# Mutating a minibinder against a Nocardia YbaB/EbfC protein

The target was a YbaB/EbfC family nucleoid-associated protein from Nocardia.

Target sequence: MSDTDPDAALERMMAKVAATQQELAQVRGNGEALGGQVRVTVDIDGRIADLVLDPALHALHLSDVAAAITAAHTTALSWARAAASEIQRDLHEDPCVAAIAHRTAAGGLRKTLARNEPQPIYPDTEQSHPPQVSESGW

Starting binder: SRYEIAEIAILGLLLVLPPSMKEEIIDEVERAIEEAEENGESEDELAEKLFAIAERYYRRYRQ

Folding the sequences together gives this model.
Amino acid sequence: MSDTDPDAALERMMAKVAATQQELAQVRGNGEALGGQVRVTVDIDGRIADLVLDPALHALHLSDVAAAITAAHTTALSWARAAASEIQRDLHEDPCVAAIAHRTAAGGLRKTLARNEPQPIYPDTEQSHPPQVSESGW
Amino acid sequence: SRYEIAEIAILGLLLVLPPSMKEEIIDEVERAIEEAEENGESEDELAEKLFAIAERYYRRYRQ
Repeated sequence: MSDTDPDAALERMMAKVAATQQELAQVRGNGEALGGQVRVTVDIDGRIADLVLDPALHALHLSDVAAAITAAHTTALSWARAAASEIQRDLHEDPCVAAIAHRTAAGGLRKTLARNEPQPIYPDTEQSHPPQVSESGW
Repeated sequence: SRYEIAEIAILGLLLVLPPSMKEEIIDEVERAIEEAEENGESEDELAEKLFAIAERYYRRYRQ
């Protein structure tokens, strides 16, 4: 049985989380339409970071250009999401993340908050044992 | 998602924080969730707020 130090596990988890957030902030997805005459770059949230329109587009109806931008954006977003999914998969495979998640029972954050547990004075038992009041121990 | 990453950070902190800091971080997280619902904030906007909360409490705990 390995000895686990919660402070060391927390330090590793916080470092991995911060690194993961930094990687996600740098993700970009690219998409093209009309043979590259429309190029869209998006961030992980789908916000357009760059939009390049070739001058040759002036010969097209605006509705065709609009459709091309929409198509390029959809493609760009799919690539950004795929990259983000790979980065998040690496996080979830990290042993310190897994250890933290197992200790917290991995119930959603809202479930954890909904338990509404007050400041404990003594261990709370859910079995049929009678409660005992202990001296100011934690 | 970015929410899940922030969730992991908060849940990990709840394992180790002293009780007074747990009470504080829970209050801040609950308020952030309530504000997100009231203001129609996206999940990613809430995630940024939760991650910022997690980083502040981690810095306090480390000291």

All structures and binding effects here are computed predictions, not measurements.

## Helix 1 and its neighbors

Trial 1 introduced S1N, L11V and E34D into the binder. Ser1 had hydrogen-bonded to target Gln88 through the backbone, Leu11 in helix 1 had packed against target Thr104, Leu109 and Thr112, and Glu34 in helix 2 had no steady partner. In the model, these mutations appeared to leave the binder better at binding, and the variant became the parent, the design on which further trials were built. Asn1 kept the backbone bond, Val11 exchanged target Leu109 for Ile100, and Asp34 formed a salt bridge with target Arg110. The new charge pair or the more compact valine may have helped.

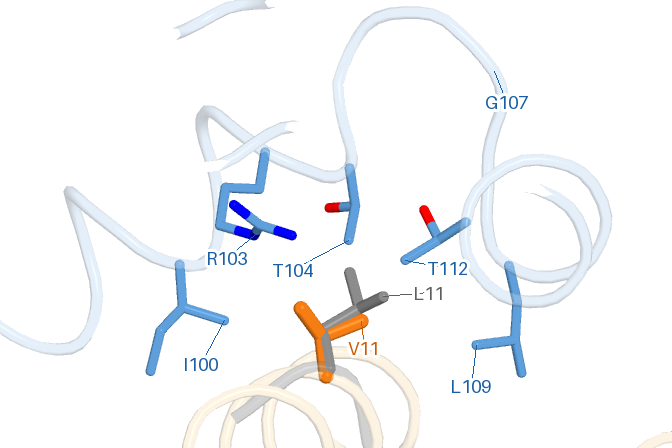
L11V beside target Ile100, Thr104, Leu109 and Thr112, with the old side chain gray, the new one orange and target residues blue. In every panel, a dashed line is a polar contact in that particular model; only those that persist from model to model count as bonds in the text.

Trial 2 combined L13M, I26K and Y58W. Binder Leu13 had touched target Leu10, Ile26 had lain against target Leu113, Asn116 and Glu117, and Tyr58 in helix 3 had covered target Leu10 and Met14. The predicted consequence was worse binding, so the parent stayed. The variant could not be placed confidently on the target, leaving its contacts and the cause uncertain.

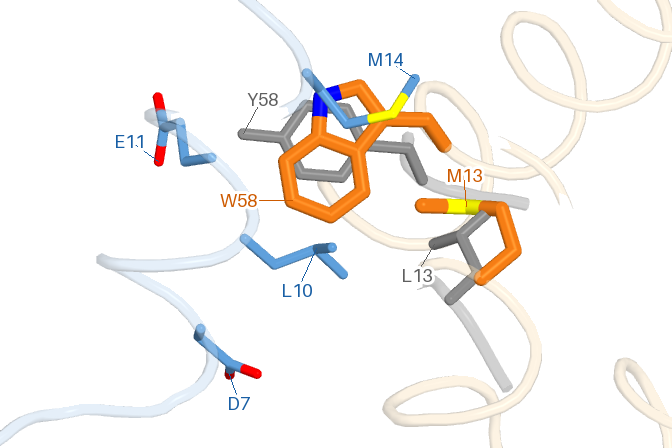
Y58W and L13M with target Asp7, Leu10, Glu11 and Met14.

Trial 3 made N1M, L15E and E23R. Binder Asn1 had bonded to target Gln88, Leu15 had rested against target Arg103, and Glu23 had no lasting contact. The interaction was predicted to gain strength over the parent, and all three mutations were carried forward. Glu15 formed a salt bridge with target Arg103, Arg23 reached target Pro118, and Met1 only grazed target Leu24. An acid plausibly suited the positively charged arginine better than leucine had.

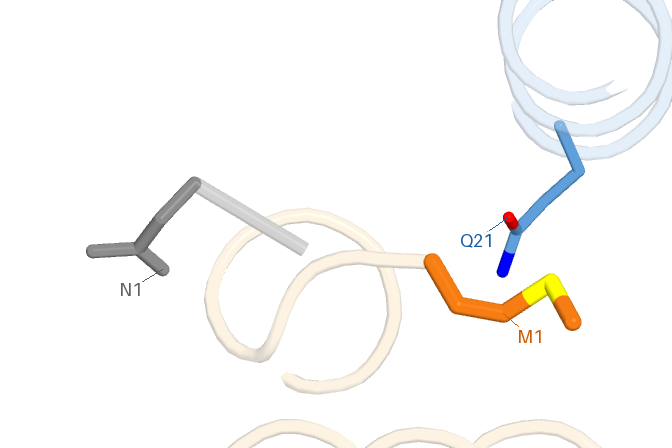
N1M near target Gln21, with the old binder laid onto the new pose.

Trial 4 tested R2V, R23Y and E30Y. Binder Arg2 had touched target Ile44 and paired with Asp45. In helix 2, Arg23 had met target Pro118, and Glu30 had touched target Leu113 near the like-charged Glu117. With these mutations, the modelled complex was weaker, and they were dropped. Both tyrosines kept the packing of their predecessors, but Val2 had no steady contact. Losing the reach and charge of Arg2 may have outweighed any relief from repulsion.

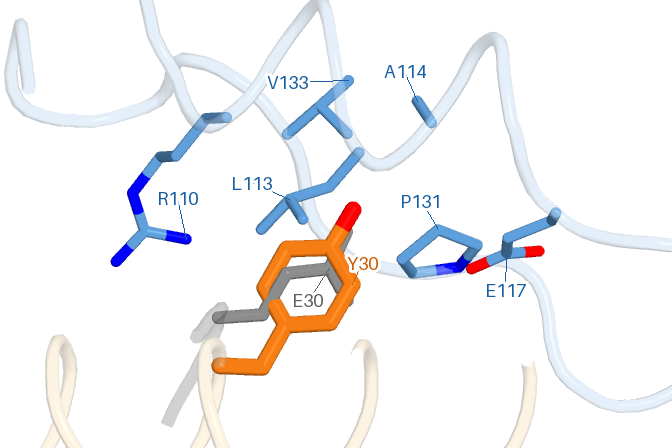
E30Y with target Arg110, Leu113 and Glu117.

## The hydrophobic face of helix 1

Trial 5 brought together I5T, I8W and Y58W. Binder Ile5 had packed against target Val17, Thr20, Gln21, Leu24 and Leu91, Ile8 against target Met13, Val97 and Ile100, and Tyr58 against target Leu10 and Met14. The mutations made predicted binding much weaker and were discarded. Thr5 hydrogen-bonded to target Gln88, Trp58 added target Glu11, and Trp8 left target Met13 while extending to Leu91, His92 and Ala101. The bulky rings may have disturbed the fit, since binder Arg2 and Ala9 also lost contacts.

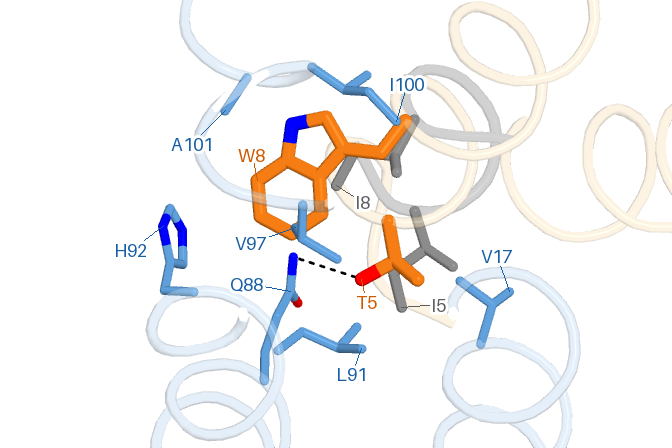
I8W and I5T among target Val17, Gln88, Leu91, His92, Val97 and Ile100.

Trial 6 joined I5T to V11K and I33L. Binder Ile5 had occupied the site around target Val17 and Leu91, Val11 had touched target Ile100 and Thr112, and Ile33 had met target Arg110. The calculation suggested no real difference in affinity, and the parent was retained. Thr5 again bonded to target Gln88, Lys11 bonded to target Thr104 but left Ile100, and Leu33 added target Leu109. Gains and losses may have cancelled. The result also suggested that I5T alone did not explain trial 5.

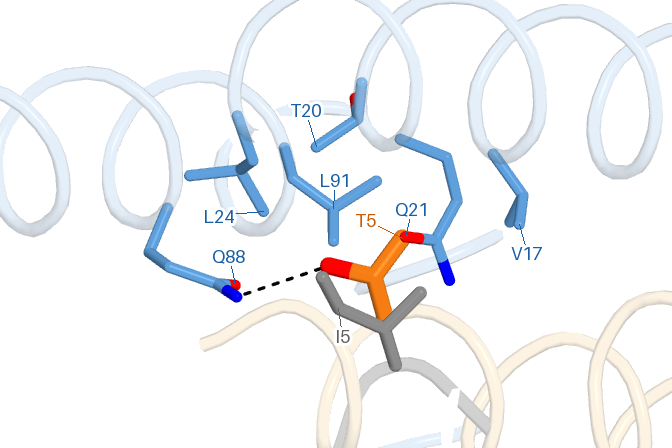
I5T with target Val17, Thr20, Gln21, Gln88 and Leu91.

Trial 7 comprised G12A, I33L and D44E. Binder Gly12 had scarcely reached target Leu10, Met13 and Ile100, Ile33 had packed on target Arg110, and Asp44 in helix 3 had sat near the like-charged target Asp45. In the model, the variant appeared to bind better, and it became the parent. Ala12 packed against target Met13 and Leu33 added target Leu109, while Glu44 touched target Asp45 with the charge conflict unresolved. Small additions of nonpolar packing offered a likely explanation, along with alanine's preference for helices.

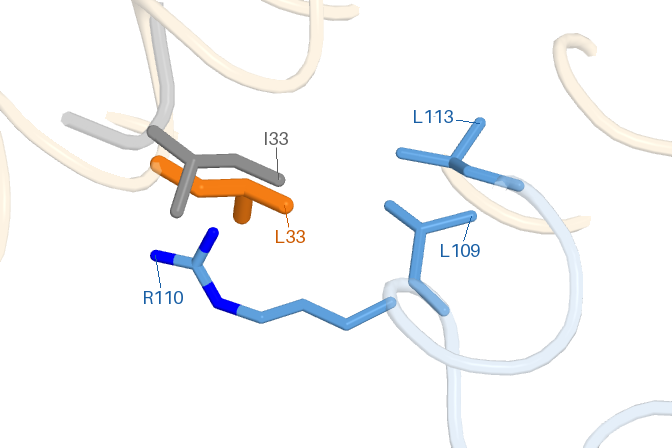
I33L with target Leu109, Arg110 and Leu113.

Trial 8 introduced M1S, V11K and L46A. Binder Met1 had brushed target Gln88, Val11 had contacted target Ile100 and Thr112, and Leu46 had no steady target partner. Binding was predicted to worsen greatly, and the parent stood. Ser1 made a backbone hydrogen bond to target Gln88, and Lys11 bonded to target Thr104. Ala46 remained without a target contact. Because V11K had been tolerated in trial 6, lysine alone was an incomplete explanation, and shortening Leu46 may have loosened the binder's own fold.

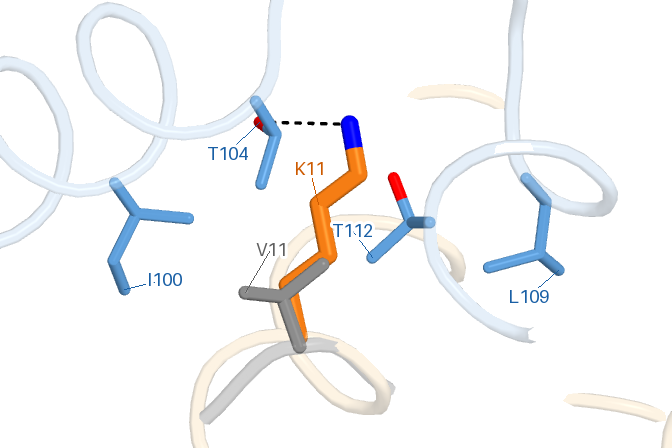
V11K with target Ile100, Thr104, Leu109 and Thr112.

Trial 9 combined M1S, I5T and A47G. Binder Met1 had lightly touched target Gln88, Ile5 had packed on target Val17, Thr20 and Leu91, and Ala47 in helix 3 had no regular contact. The modelled interaction gained strength over the parent, and this variant replaced it. Ser1 and Thr5 both hydrogen-bonded to target Gln88, with threonine preserving the nonpolar packing. Gly47 just reached target Gln21, and binder Arg2 shifted from target Asp45 to bond with Gln21. This polar network may have supplied the gain, although no mutation was isolated.

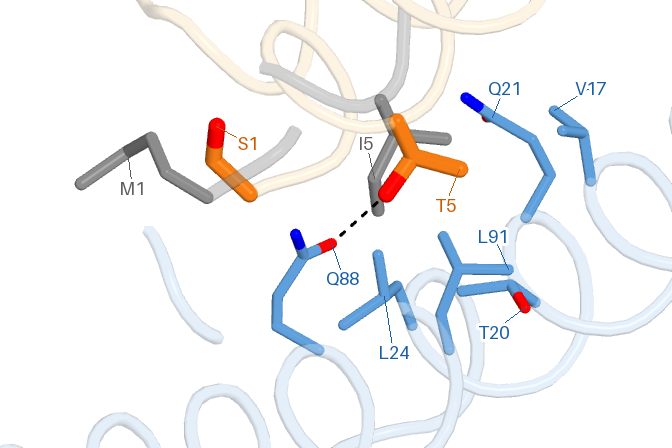
I5T and M1S with target Val17, Thr20, Gln21, Gln88 and Leu91.

Trial 10 made S1A, I8W and Y58V. Binder Ser1 had bonded to target Gln88, Ile8 had nestled among target Met13, Val17, Val97, Ile100 and Ala101, and Tyr58 had spanned target Leu10, Glu11 and Met14. With these mutations, the predicted complex was far weaker, and none was kept. Ala1 lost the bond and touched target Leu24, while Val58 retained only target Met14. Trp8 again extended to target Leu91 and His92, and binder Thr5 lost much of its packing, suggesting that tryptophan displaced the helix.

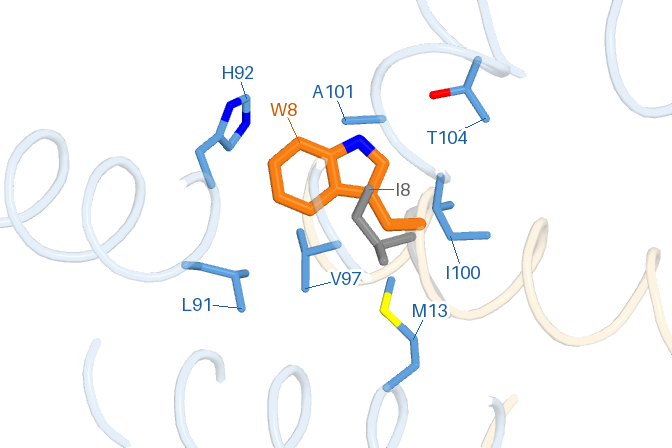
I8W with target Met13, Leu91, His92, Val97, Ile100 and Ala101.

Trial 11 tested V11I, R23W and E44M. Binder Val11 had touched target Ile100 and Thr104, Arg23 had touched target Pro118, and Glu44 had lain against target Ile44 and Asp45. The mutations made computed binding much weaker and were set aside. Ile11 traded target Thr104 for Thr112, Trp23 added target Glu117, and Met44 kept only target Asp45. Binder Ser1 also lost its hydrogen bond. These modest shifts did not explain so large a decline.

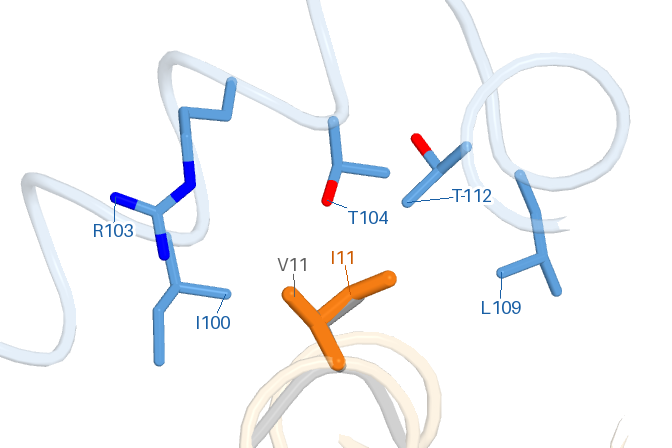
V11I with target Ile100, Thr104 and Thr112.

## Charged edges and the face of helix 3

Trial 12 introduced R2K, E15Q and E45R. Binder Arg2 had hydrogen-bonded to target Gln21, while Glu15 and Glu45 had formed salt bridges with target Arg103 and Arg47, respectively. The calculation pointed to a probable loss of affinity, so the parent remained. Lys2 kept its packing and backbone bond but lost arginine's other hydrogen bonding. Gln15 only skimmed the target, and Arg45 had no steady partner. Removing the acids that faced the target's arginines was a likely cost.

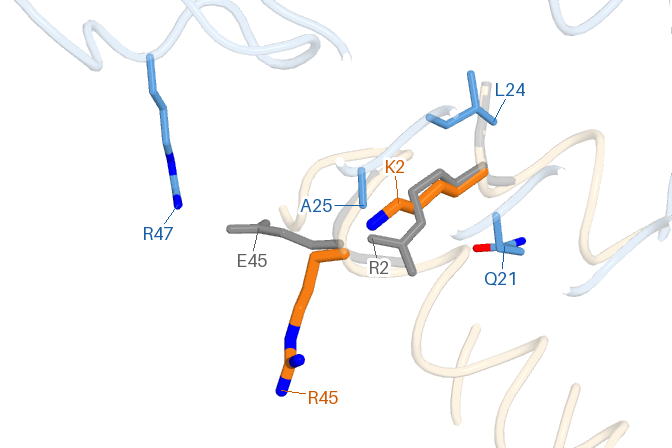
R2K and E45R with target Gln21, Leu24, Ala25 and Arg47.

Trial 13 combined V11S, G47Y and Y58A. Binder Val11 had packed on target Ile100 and Thr104, Gly47 had grazed target Gln21, and Tyr58 had covered target Leu10, Glu11 and Met14. In the model, the variant appeared far worse at binding, and it was not adopted. Ser11 exchanged packing for a hydrogen bond to target Thr104, and Ala58 reached only target Met14. Tyr47 pressed against target Gln21, with which binder Arg2 lost a bond. Reduced nonpolar coverage and crowding near Gln21 could both have contributed.

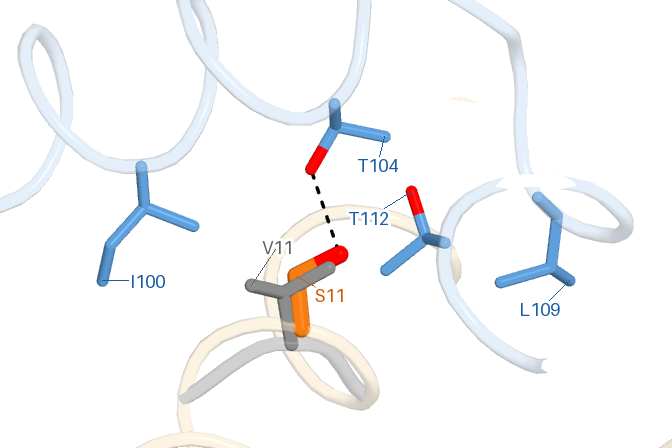
V11S with target Ile100, Thr104, Leu109 and Thr112.

Trial 14 made T5I, F51I and Y61R. Binder Thr5 had bonded to target Gln88, Phe51 had lain across target Val17, Ala18 and Gln21, and Tyr61 had bonded to target Asp7 while touching Leu10. Binding was predicted to worsen sharply, leaving the parent in place. Ile5 lost the hydrogen bond, Ile51 kept only target Gln21, and Arg61 paired with target Asp7 but left Leu10. Binder Arg2 also withdrew from target Gln21. The new salt bridge apparently could not replace the lost aromatic packing and hydrogen bonds.

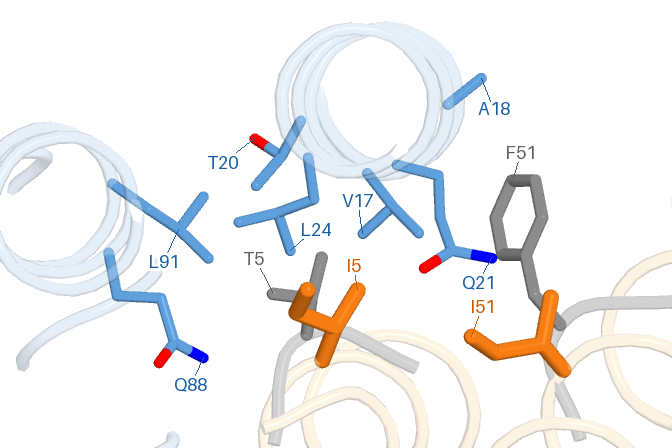
T5I and F51I with target Val17, Ala18, Thr20, Gln21 and Gln88.

Trial 15 tested D34K, E44Q and E45K. Binder Asp34 and Glu45 had paired with target Arg110 and Arg47, and Glu44 had touched target Ile44 and Asp45. The predicted interaction lost strength against the parent, which was kept. Gln44 preserved the packing, but Lys34 hardly reached target Arg110 and Lys45 had no steady contact. Placing positive charges opposite arginines probably accounted for the loss.

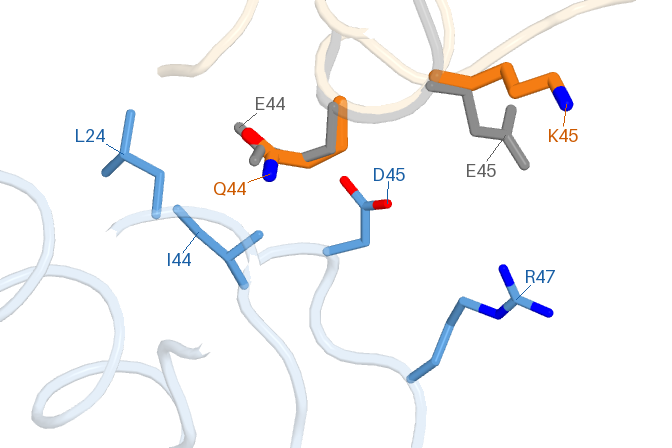
E44Q and E45K with target Ile44, Asp45 and Arg47.

## Helix 2 and the adjoining face of helix 1

Trial 16 introduced L33E, E37Q and G47F. Binder Leu33 had packed on target Leu109 and Arg110, Glu37 had paired with that arginine, and Gly47 had bordered target Gln21. With these mutations, the modelled complex was weaker, and the variant was dropped. Glu33 formed a salt bridge with target Arg110 but left Leu109, and Gln37 lost contact. Phe47 packed on target Gln21, and binder Arg2 again lost a bond there. Moving the acid seemed to sacrifice packing, and the ring may have intruded as in trial 13.

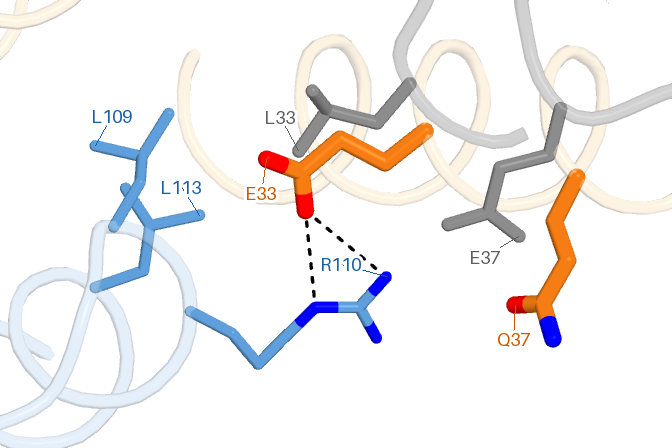
L33E and E37Q with target Leu109, Arg110 and Leu113.

Trial 17 combined I8M, L13M and D34N. Binder Ile8 had filled the site around target Val17, Val97 and Ile100, Leu13 had touched target Leu10, and Asp34 had paired with target Arg110. The mutations made predicted binding much weaker and were not retained. Binder Met13 kept its contact, while Asn34 reduced the salt bridge to a hydrogen bond. Met8 left target Val17 and Ala101 for Leu91 and His92, and binder Thr5 lost its bond to target Gln88. Like tryptophan, methionine may have reached too far for this site.

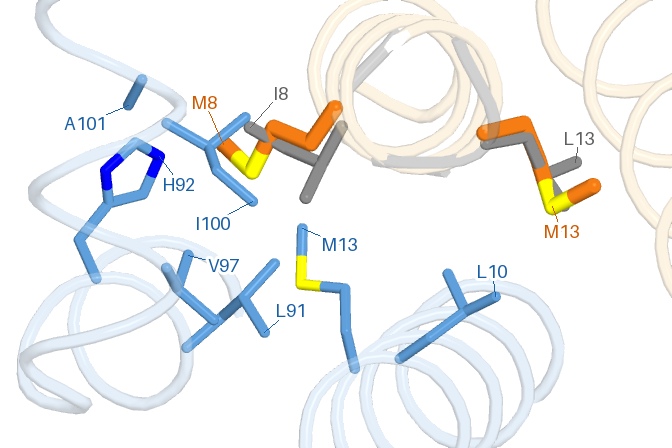
I8M and L13M with target Leu10, Met13, Leu91, His92, Val97 and Ile100.

Trial 18 made R2Q, E7D and I26K. Binder Arg2 had bonded to target Gln21, Glu7 had bonded to the backbone of target Leu109, and Ile26 had packed on target Leu113, Asn116 and Glu117. The calculation indicated a probable loss of affinity, and the parent was unchanged. Gln2 touched only target Leu24, and Asp7 lost its hydrogen bond. Lys26 bonded to the target backbone at Leu113 and Asn116 but left Glu117. The shorter side chains at positions 2 and 7 probably could not reach their hydrogen-bonding partners.

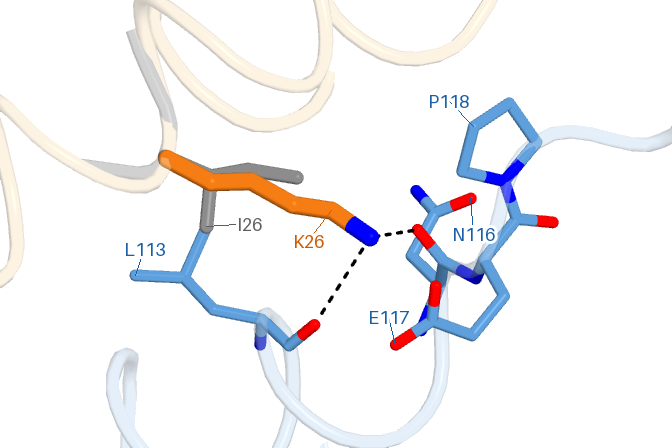
I26K with target Leu113, Asn116, Glu117 and Pro118.

## The resulting design

The best design overall came from trial 9. It carried I5T, L11V, G12A, L15E, E23R, I33L, E34D, D44E and A47G, with serine restored at position 1. Its interface was modelled with confidence, and it was predicted to bind far better than the starting binder.

Final binder: SRYETAEIAIVALLEVLPPSMKREIIDEVERALDEAEENGESEEELGEKLFAIAERYYRRYRQ

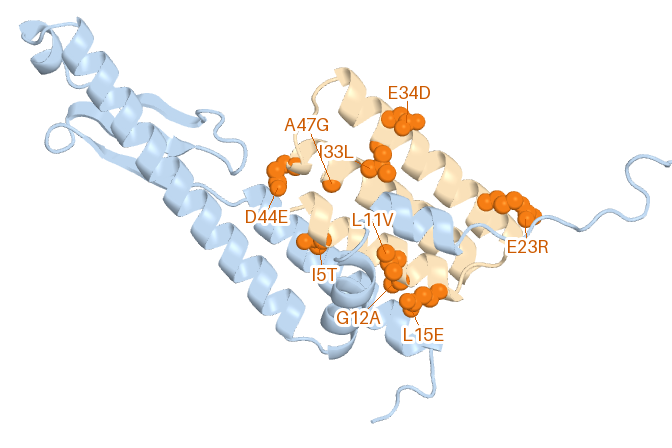
The final complex, with the target pale blue, the binder pale orange and side chains that differ from the start as orange spheres.

## What the target asks of a binder

Because mutations came in groups, these preferences are inferences. The predictions favored compact side chains along binder helix 1: Ile8 among target Met13, Val17, Val97 and Ile100, Val11 against target Ile100 and Thr104, and Ala12 against target Met13. They also favored keeping the rings of binder Phe51, Tyr58 and Tyr61 over the target helix running from Asp7 to Gln21, and nonpolar Ile26 and Leu33 against target Leu113 and Leu109.

Around this packing, the predictions favored binder Ser1 and Thr5 bonding to target Gln88, Arg2 to target Gln21, and Glu7 to the backbone of target Leu109. The target's arginines were best met by binder acids: Glu15 for Arg103, Asp34 and Glu37 for Arg110, and Glu45 for Arg47.

The predictions disfavored variants with tryptophan or methionine at binder position 8, aromatic rings at 23 or 47, lysine at 26, replacements for Arg2 or Tyr58, or neutral or positive residues in place of those acids.